The starting design was an antibody Fv directed at the mRNA interferase RelE/StbE from Chromatiaceae, and it sat mainly against a helical stretch of that target.

Target: MAHYQLKLHKDAAKFLRSLPARMRDRVRDKLDMLMDNPHDMQRLDVKPMVGENGLWRLRVGSIRLIYEVQEHYLVIYVVTAGNRGDVYKKRG

Starting design: VH: EVKLQESGGGLVQPGGSMKLSCVASGFTFSNAWMSWVRQSPEKGLEWVAEIQNKRNNYATHYAESVKGKFIISRDDSKSRLYLQMNSLRAEDTGIYYCVLDGKGADEPDYWGQGTSVTVSS VL: DIQLTQSPAFMAASPGEKVTITCSVSSSVSTDLFHWYQQKSETSPKPWIYGASNLVSGVPVRFSGSGSGTSYSLTISSMEAEDAATYYCQQKQSYPLTFGGGTKLEIK

Predicted complex (target, then binder):
Amino acid sequence: MAHYQLKLHKDAAKFLRSLPARMRDRVRDKLDMLMDNPHDMQRLDVKPMVGENGLWRLRVGSIRLIYEVQEHYLVIYVVTAGNRGDVYKKRG
Amino acid sequence: EVKLQESGGGLVQPGGSMKLSCVASGFTFSNAWMSWVRQSPEKGLEWVAEIQNKRNNYATHYAESVKGKFIISRDDSKSRLYLQMNSLRAEDTGIYYCVLDGKGADEPDYWGQGTSVTVSS
Amino acid sequence: DIQLTQSPAFMAASPGEKVTITCSVSSSVSTDLFHWYQQKSETSPKPWIYGASNLVSGVPVRFSGSGSGTSYSLTISSMEAEDAATYYCQQKQSYPLTFGGGTKLEIK
């Protein structure tokens, strides 16, 4: 049974710490589901990103988390997190 | 079909204690975030407390007005939500609703019919 | 604490009139964490609009919700007698969760 480990880029972690506690708890709940199945399009609002090979986006309300799945290591790496629109500014 | 049924209300003297219960069915209770909300003519609708799911270690949060005297709890094996109310005062009088959190824009919340609590001198 | 101020507290409308109820929020709230409830006499509040604009199943299409940030509205395009009720807004973004004081809507 595959179970992924979650790792966050420092900037994604910083963004998540800045959220009100209740919003942060909702994101954590969704990330735990992601660790069970990082491509679960039935239970999670996830989709592959157009033009960005190997990257996926998880949506939690107004929040977007961009992640990649490192299958060899069973790791989900959250590259960036932010509000709608802002998340693309940080990937440059 | 989601069903929520509160019980345990009634008349209580100031300083007294009371424990409310809510029986839930029609959804996976252990995944749910649950709340109590009360309503009175003076204060309208007032959120009282929330308890999160097992995945979030059953984290609890309270309105300042009830912190230290009310205790929210749950029993996932029985699909029950509880509210232990201590040191009751007249301002705690109201209708208490059991609420299933709808997880933002994905689903609406679900409310029970409420149980009446009267704190009377 | 995030305070929600509803306006008007009270109104009456004739059948067929457009009704707009507003909710002003003391700091920005995400639309997916903003809700409206309808309550009639001697019944529990009913979820009415969730995520600012999504109608709960069974809510007539004459109802709509709009807004973002600090300003939200519930609109009835054409008032009907059964729409007479008290309407409450709610934010679920930050603890404590808070409700508006209500708008009592009557039929003329």

Every structure here was computed, and every verdict on binding came from a prediction rather than a measurement. Numbering runs sequentially along each chain, without an antibody scheme. Binder residues are marked heavy or light, and all others are the target's.

Arg22 lay at the center, forming salt bridges with heavy Glu50 and Asp101 and packing against heavy Trp33 and light Tyr95 and Leu97. Heavy Gln52 and Asn53 hydrogen-bonded to Asp25 and Asp29, while light Leu33 and Gln93 rested on Met23.

The first step, light D32Y, was predicted to compromise binding severely. The aspartate had packed on Gly61, and with tyrosine no reliable pose emerged. A large ring may fit poorly against this loop.

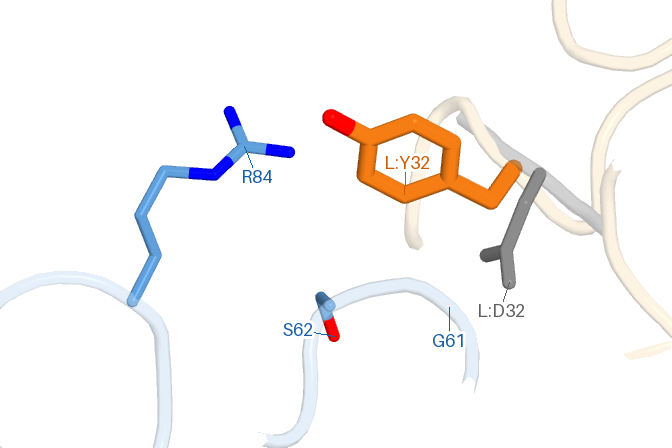
Light D32Y laid onto the earlier pose by Gly61, Ser62 and Arg84, with the old side chain gray, the new orange and target residues blue. Dashes in these pictures mark polar contacts in a single prediction; the text goes by what most predictions agree on, which may be fewer bonds.

In silico, the heavy D101S variant's predicted affinity was on par with the running best, which stayed in place. Serine gave up salt bridges to Arg22 and Arg26, while heavy Arg55 gained a hydrogen bond to the target's Asp32 backbone.

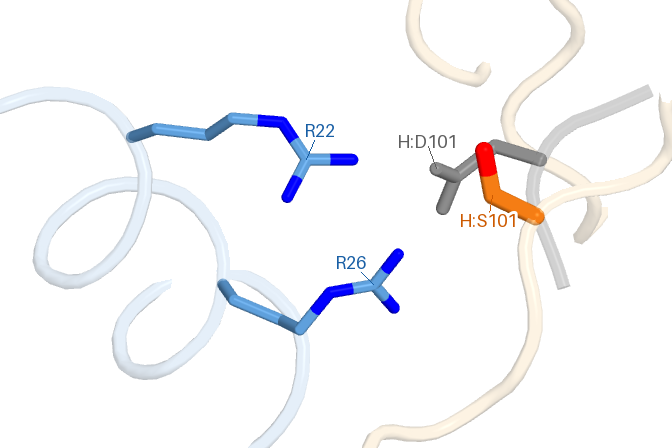
Heavy D101S beside Arg22 and Arg26.

The predicted effect of heavy D101V was binding neither stronger nor weaker, and it was not kept. Valine only grazed the two arginines. Heavy Gly102 gained a backbone hydrogen bond to Arg26, and light Gln93 left Met23. Two neutral replacements thus suggested that this charge was dispensable.

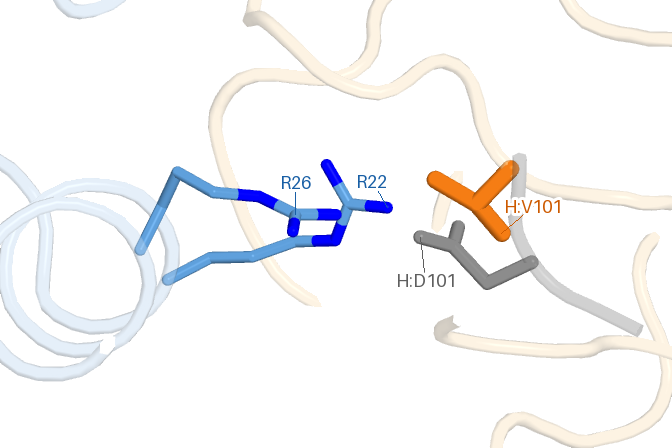
Heavy D101V beside Arg22 and Arg26.

Under heavy K103E, heavy D106E and light Q93M, predicted binding improved, and this became the running best. Where lysine had scarcely touched the target, heavy Glu103 packed on Arg26 and formed a salt bridge with Lys30. Heavy Glu106, longer than the idle aspartate, reached Arg59 for another. Light Met93 kept the Met23 contact and added Pro20. Acids facing bases and a nonpolar side chain on a nonpolar patch all made sense, though none could be credited alone.

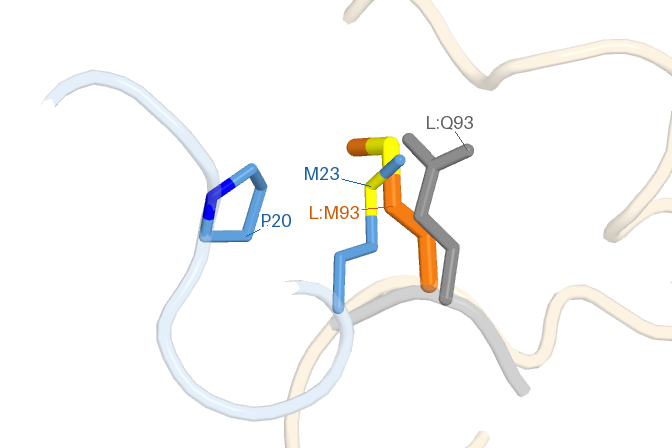
Light Q93M against Pro20 and Met23.

Given heavy W33H, heavy E50Q and light L97Q, the expected binding was greatly diminished. All three original residues had contacted Arg22, and no dependable pose remained. Removing a charge and shrinking the nonpolar surface probably undid that arginine's pocket.

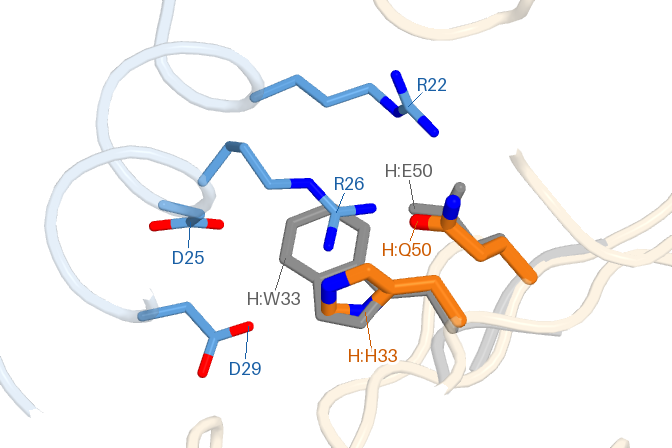
Heavy W33H and E50Q laid onto the earlier pose by Arg22, Asp25, Arg26 and Asp29.

Making heavy N53D, heavy E106D and light Y95N was predicted to weaken binding. Heavy residues 53 and 106 lost their holds on Asp29 and Arg59, and in a different pose light Asn95 met Arg17 and Arg24 instead of Arg22. An acid facing Asp29 may have been repelled, but the mutations were not separated.

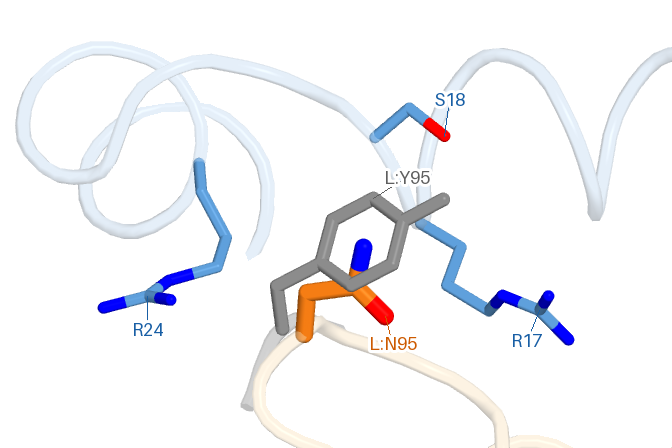
Light Y95N near Arg17, Ser18 and Arg24, with the old binder laid onto the new pose.

With heavy D101I, light S94D and light L97H, computed affinity fell far below the running best. No convincing pose survived. Since heavy 101 had tolerated valine, suspicion fell more on replacing the leucine against Arg22 or placing a charge near Pro20.

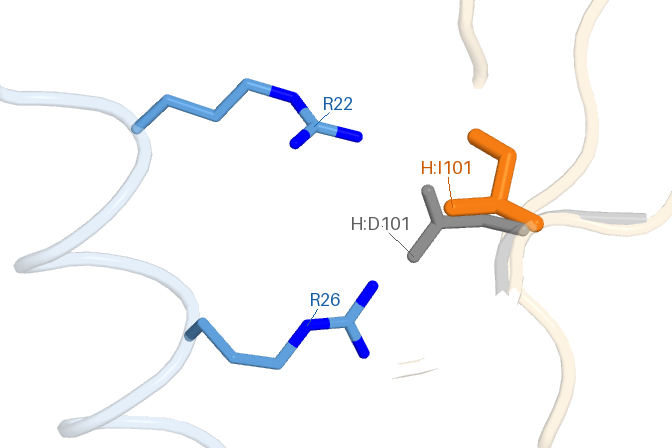
Heavy D101I laid onto the earlier pose by Arg22 and Arg26.

The predicted effect of heavy E50M was weaker binding. Methionine barely reached Arg22, and heavy Arg55 lost a salt bridge that the running best made with Asp29. New hydrogen bonds, from light Tyr95 to Arg22 and from the heavy 101 and 102 backbone to Arg26, did not compensate. Of the two acids beside Arg22, this one apparently mattered more.

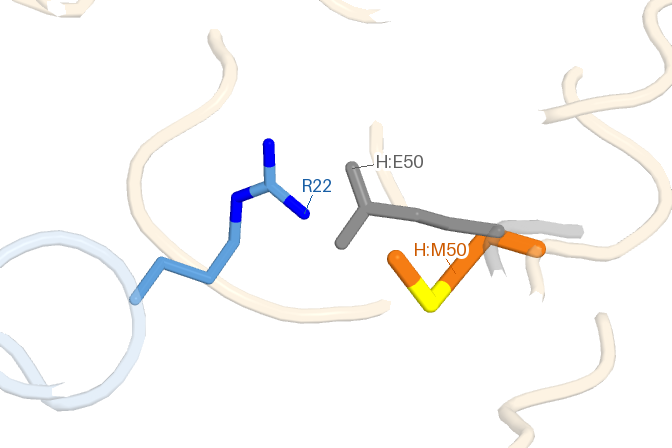
Heavy E50M beside Arg22.

Under heavy W33Q, predicted binding was severely impaired. Tryptophan had lain across Arg22, Asp25 and Arg26, and glutamine gave no trustworthy pose. A broad aromatic face suits arginine's flat, charged group, which probably explained the loss.

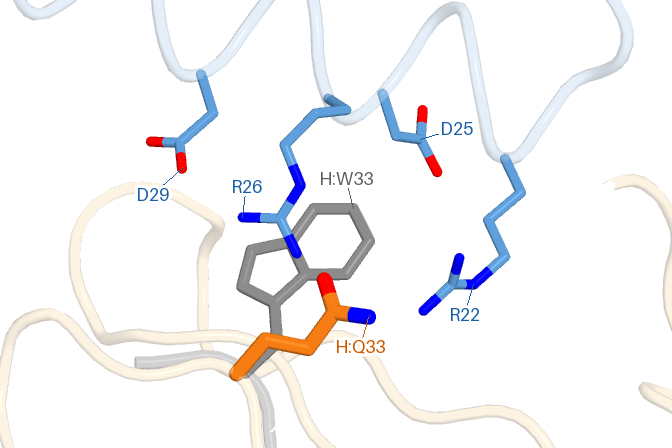
Heavy W33Q laid onto the earlier pose by Arg22, Asp25, Arg26 and Asp29.

Given light Y95V, the expected binding was much weaker. Valine hardly touched Arg22, where tyrosine had packed. Heavy Gln52 and Arg55 also lost their bonds to Asp25 and Asp29, although new contacts formed with Met23, Arg26 and Asp29. The ring seemed to steady the wider interface.

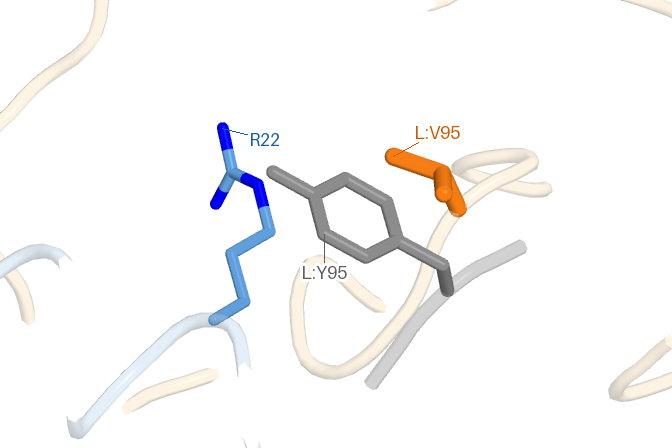
Light Y95V beside Arg22.

Light K92W was predicted to damage binding badly. The lysine had made a backbone hydrogen bond with Arg22, and tryptophan left no credible pose. There may have been no room for another large ring here.

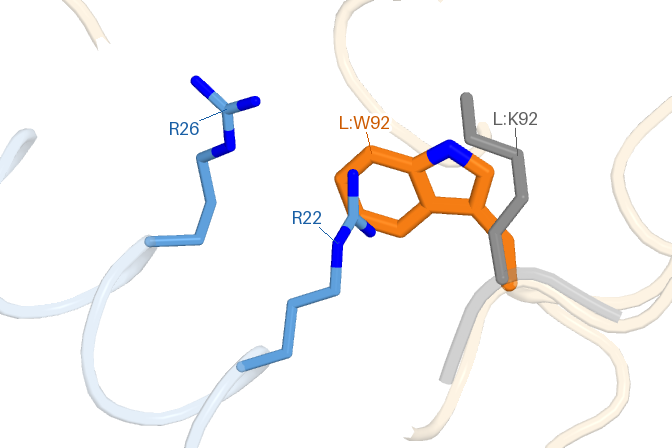
Light K92W laid onto the earlier pose by Arg22 and Arg26.

In silico, the light S30L variant's predicted affinity declined relative to the running best. Serine had hydrogen-bonded to Ser62, which leucine's side chain cannot do. The pose shifted, and heavy Gln52 and Arg55 lost their bonds to Asp25 and Asp29, suggesting that this small contact helped align the binder.

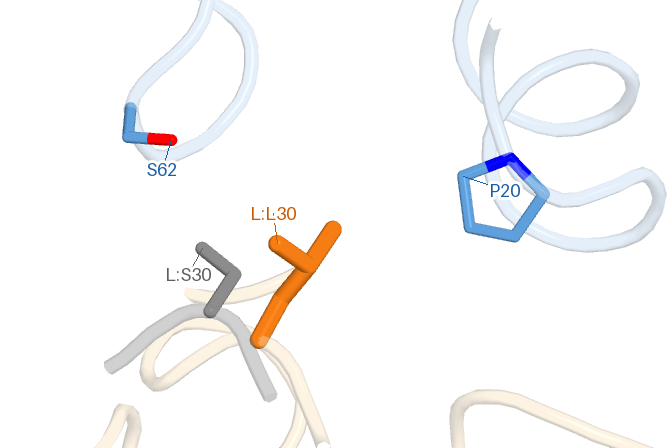
Light S30L near Pro20 and Ser62.

The effect of heavy R55L, light D32T and light Y95L was to weaken predicted binding. Heavy Arg55 had engaged Asp29 and Met33, light Asp32 had held Gly61 and Ser62, and light Tyr95 had covered Arg22. With all three gone, the binder moved, putting light Thr32 by Glu68, Gln70 and Tyr77 and light Leu95 on His72.

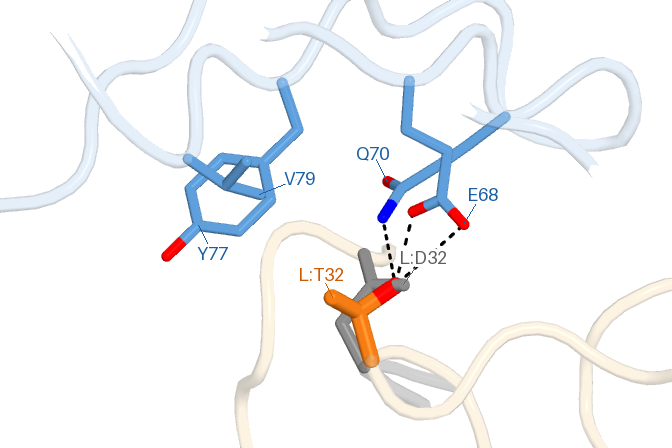
Light D32T near Glu68, Gln70, Tyr77 and Val79, with the old binder laid onto the new pose.

Under heavy N57S, predicted binding improved, giving a new running best. Neither asparagine nor serine made steady contact with the target. Neighboring heavy Asn56 gained packing on Asp29, so the loop may have settled differently, but the contacts explained little more.

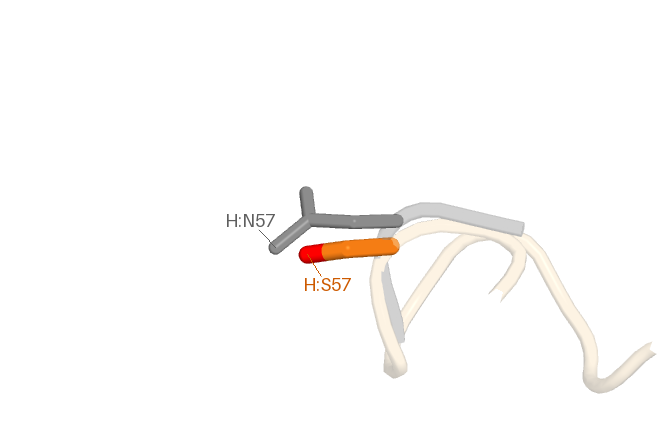
Heavy N57S, with no target residue near enough to draw.

Given light D32I, the expected binding dropped sharply. Aspartate had packed on Gly61 and Ser62 and hydrogen-bonded to the latter, whereas isoleucine yielded no reliable pose. Together with tyrosine and threonine, this pointed to a preference for a compact acid.

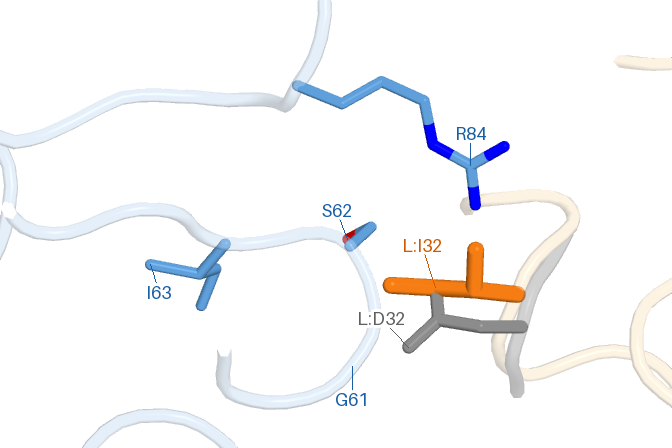
Light D32I laid onto the earlier pose by Gly61, Ser62, Ile63 and Arg84.

Making heavy E103D, heavy E106K and light Y95D was predicted to cost a great deal of affinity. Heavy Asp103 kept salt bridges to Arg26 and Lys30 but lost its packing, and heavy Lys106 lay on Asp45, where glutamate had grazed Arg59 and Gly61. Light Asp95 traded packing on Arg22 for a salt bridge, while heavy Gln52 and Asn56 released Asp25. An added charge pair evidently could not offset these losses.

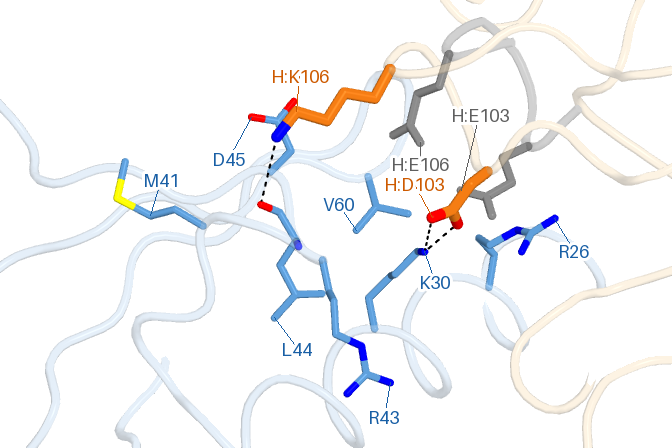
Heavy E103D and E106K among target residues including Arg26, Lys30, Arg43 and Asp45.

With heavy A105S, heavy D109S and light K92Q, computed affinity rose above the running best, and all three were kept. Neither heavy position touched the target steadily, before or after. Light Gln92 retained the backbone hydrogen bond and packing with Arg22 while removing a positive charge beside it. That relief was a plausible, though unisolated, cause. The gain came even as heavy Asp101 lost its salt bridge to Arg26 and light Asp32 its bond to the Ser62 backbone.

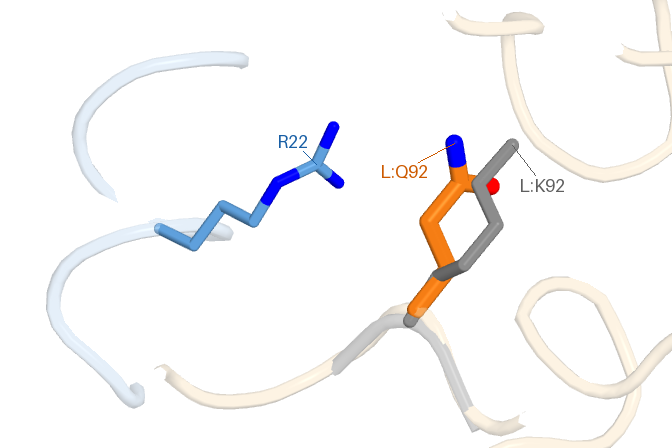
Light K92Q beside Arg22.

This was the best design overall, with a confidently modelled interface and predicted binding far better than the start. It carried heavy N57S, K103E, A105S, D106E and D109S, with light K92Q and Q93M.

Final design: VH: EVKLQESGGGLVQPGGSMKLSCVASGFTFSNAWMSWVRQSPEKGLEWVAEIQNKRNSYATHYAESVKGKFIISRDDSKSRLYLQMNSLRAEDTGIYYCVLDGEGSEEPSYWGQGTSVTVSS VL: DIQLTQSPAFMAASPGEKVTITCSVSSSVSTDLFHWYQQKSETSPKPWIYGASNLVSGVPVRFSGSGSGTSYSLTISSMEAEDAATYYCQQQMSYPLTFGGGTKLEIK

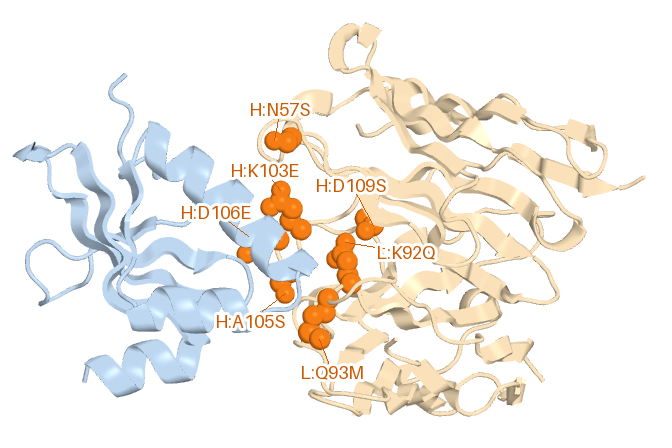
The final complex, with the target pale blue, the binder pale orange and side chains changed from the start as orange spheres.

The predictions favored, above all, a snug pocket for Arg22: aromatic rings at heavy 33 and light 95, glutamate at heavy 50, and probably leucine at light 97 and a slim, neutral residue at light 92. The acid at heavy 101 appeared optional. Around that core, the favored designs placed glutamates at heavy 103 and 106 toward Arg26, Lys30 and Arg59, and methionine at light 93 on Pro20 and Met23. Asp25 and Asp29 were met by hydrogen-bond donors at heavy 52, 53 and 56 and arginine at heavy 55, while the Gly61–Ser62 loop preferred serine at light 30 and aspartate at light 32. The changes to avoid were removing either ring or heavy Glu50, crowding light 92, and putting bulky or nonpolar side chains against that loop.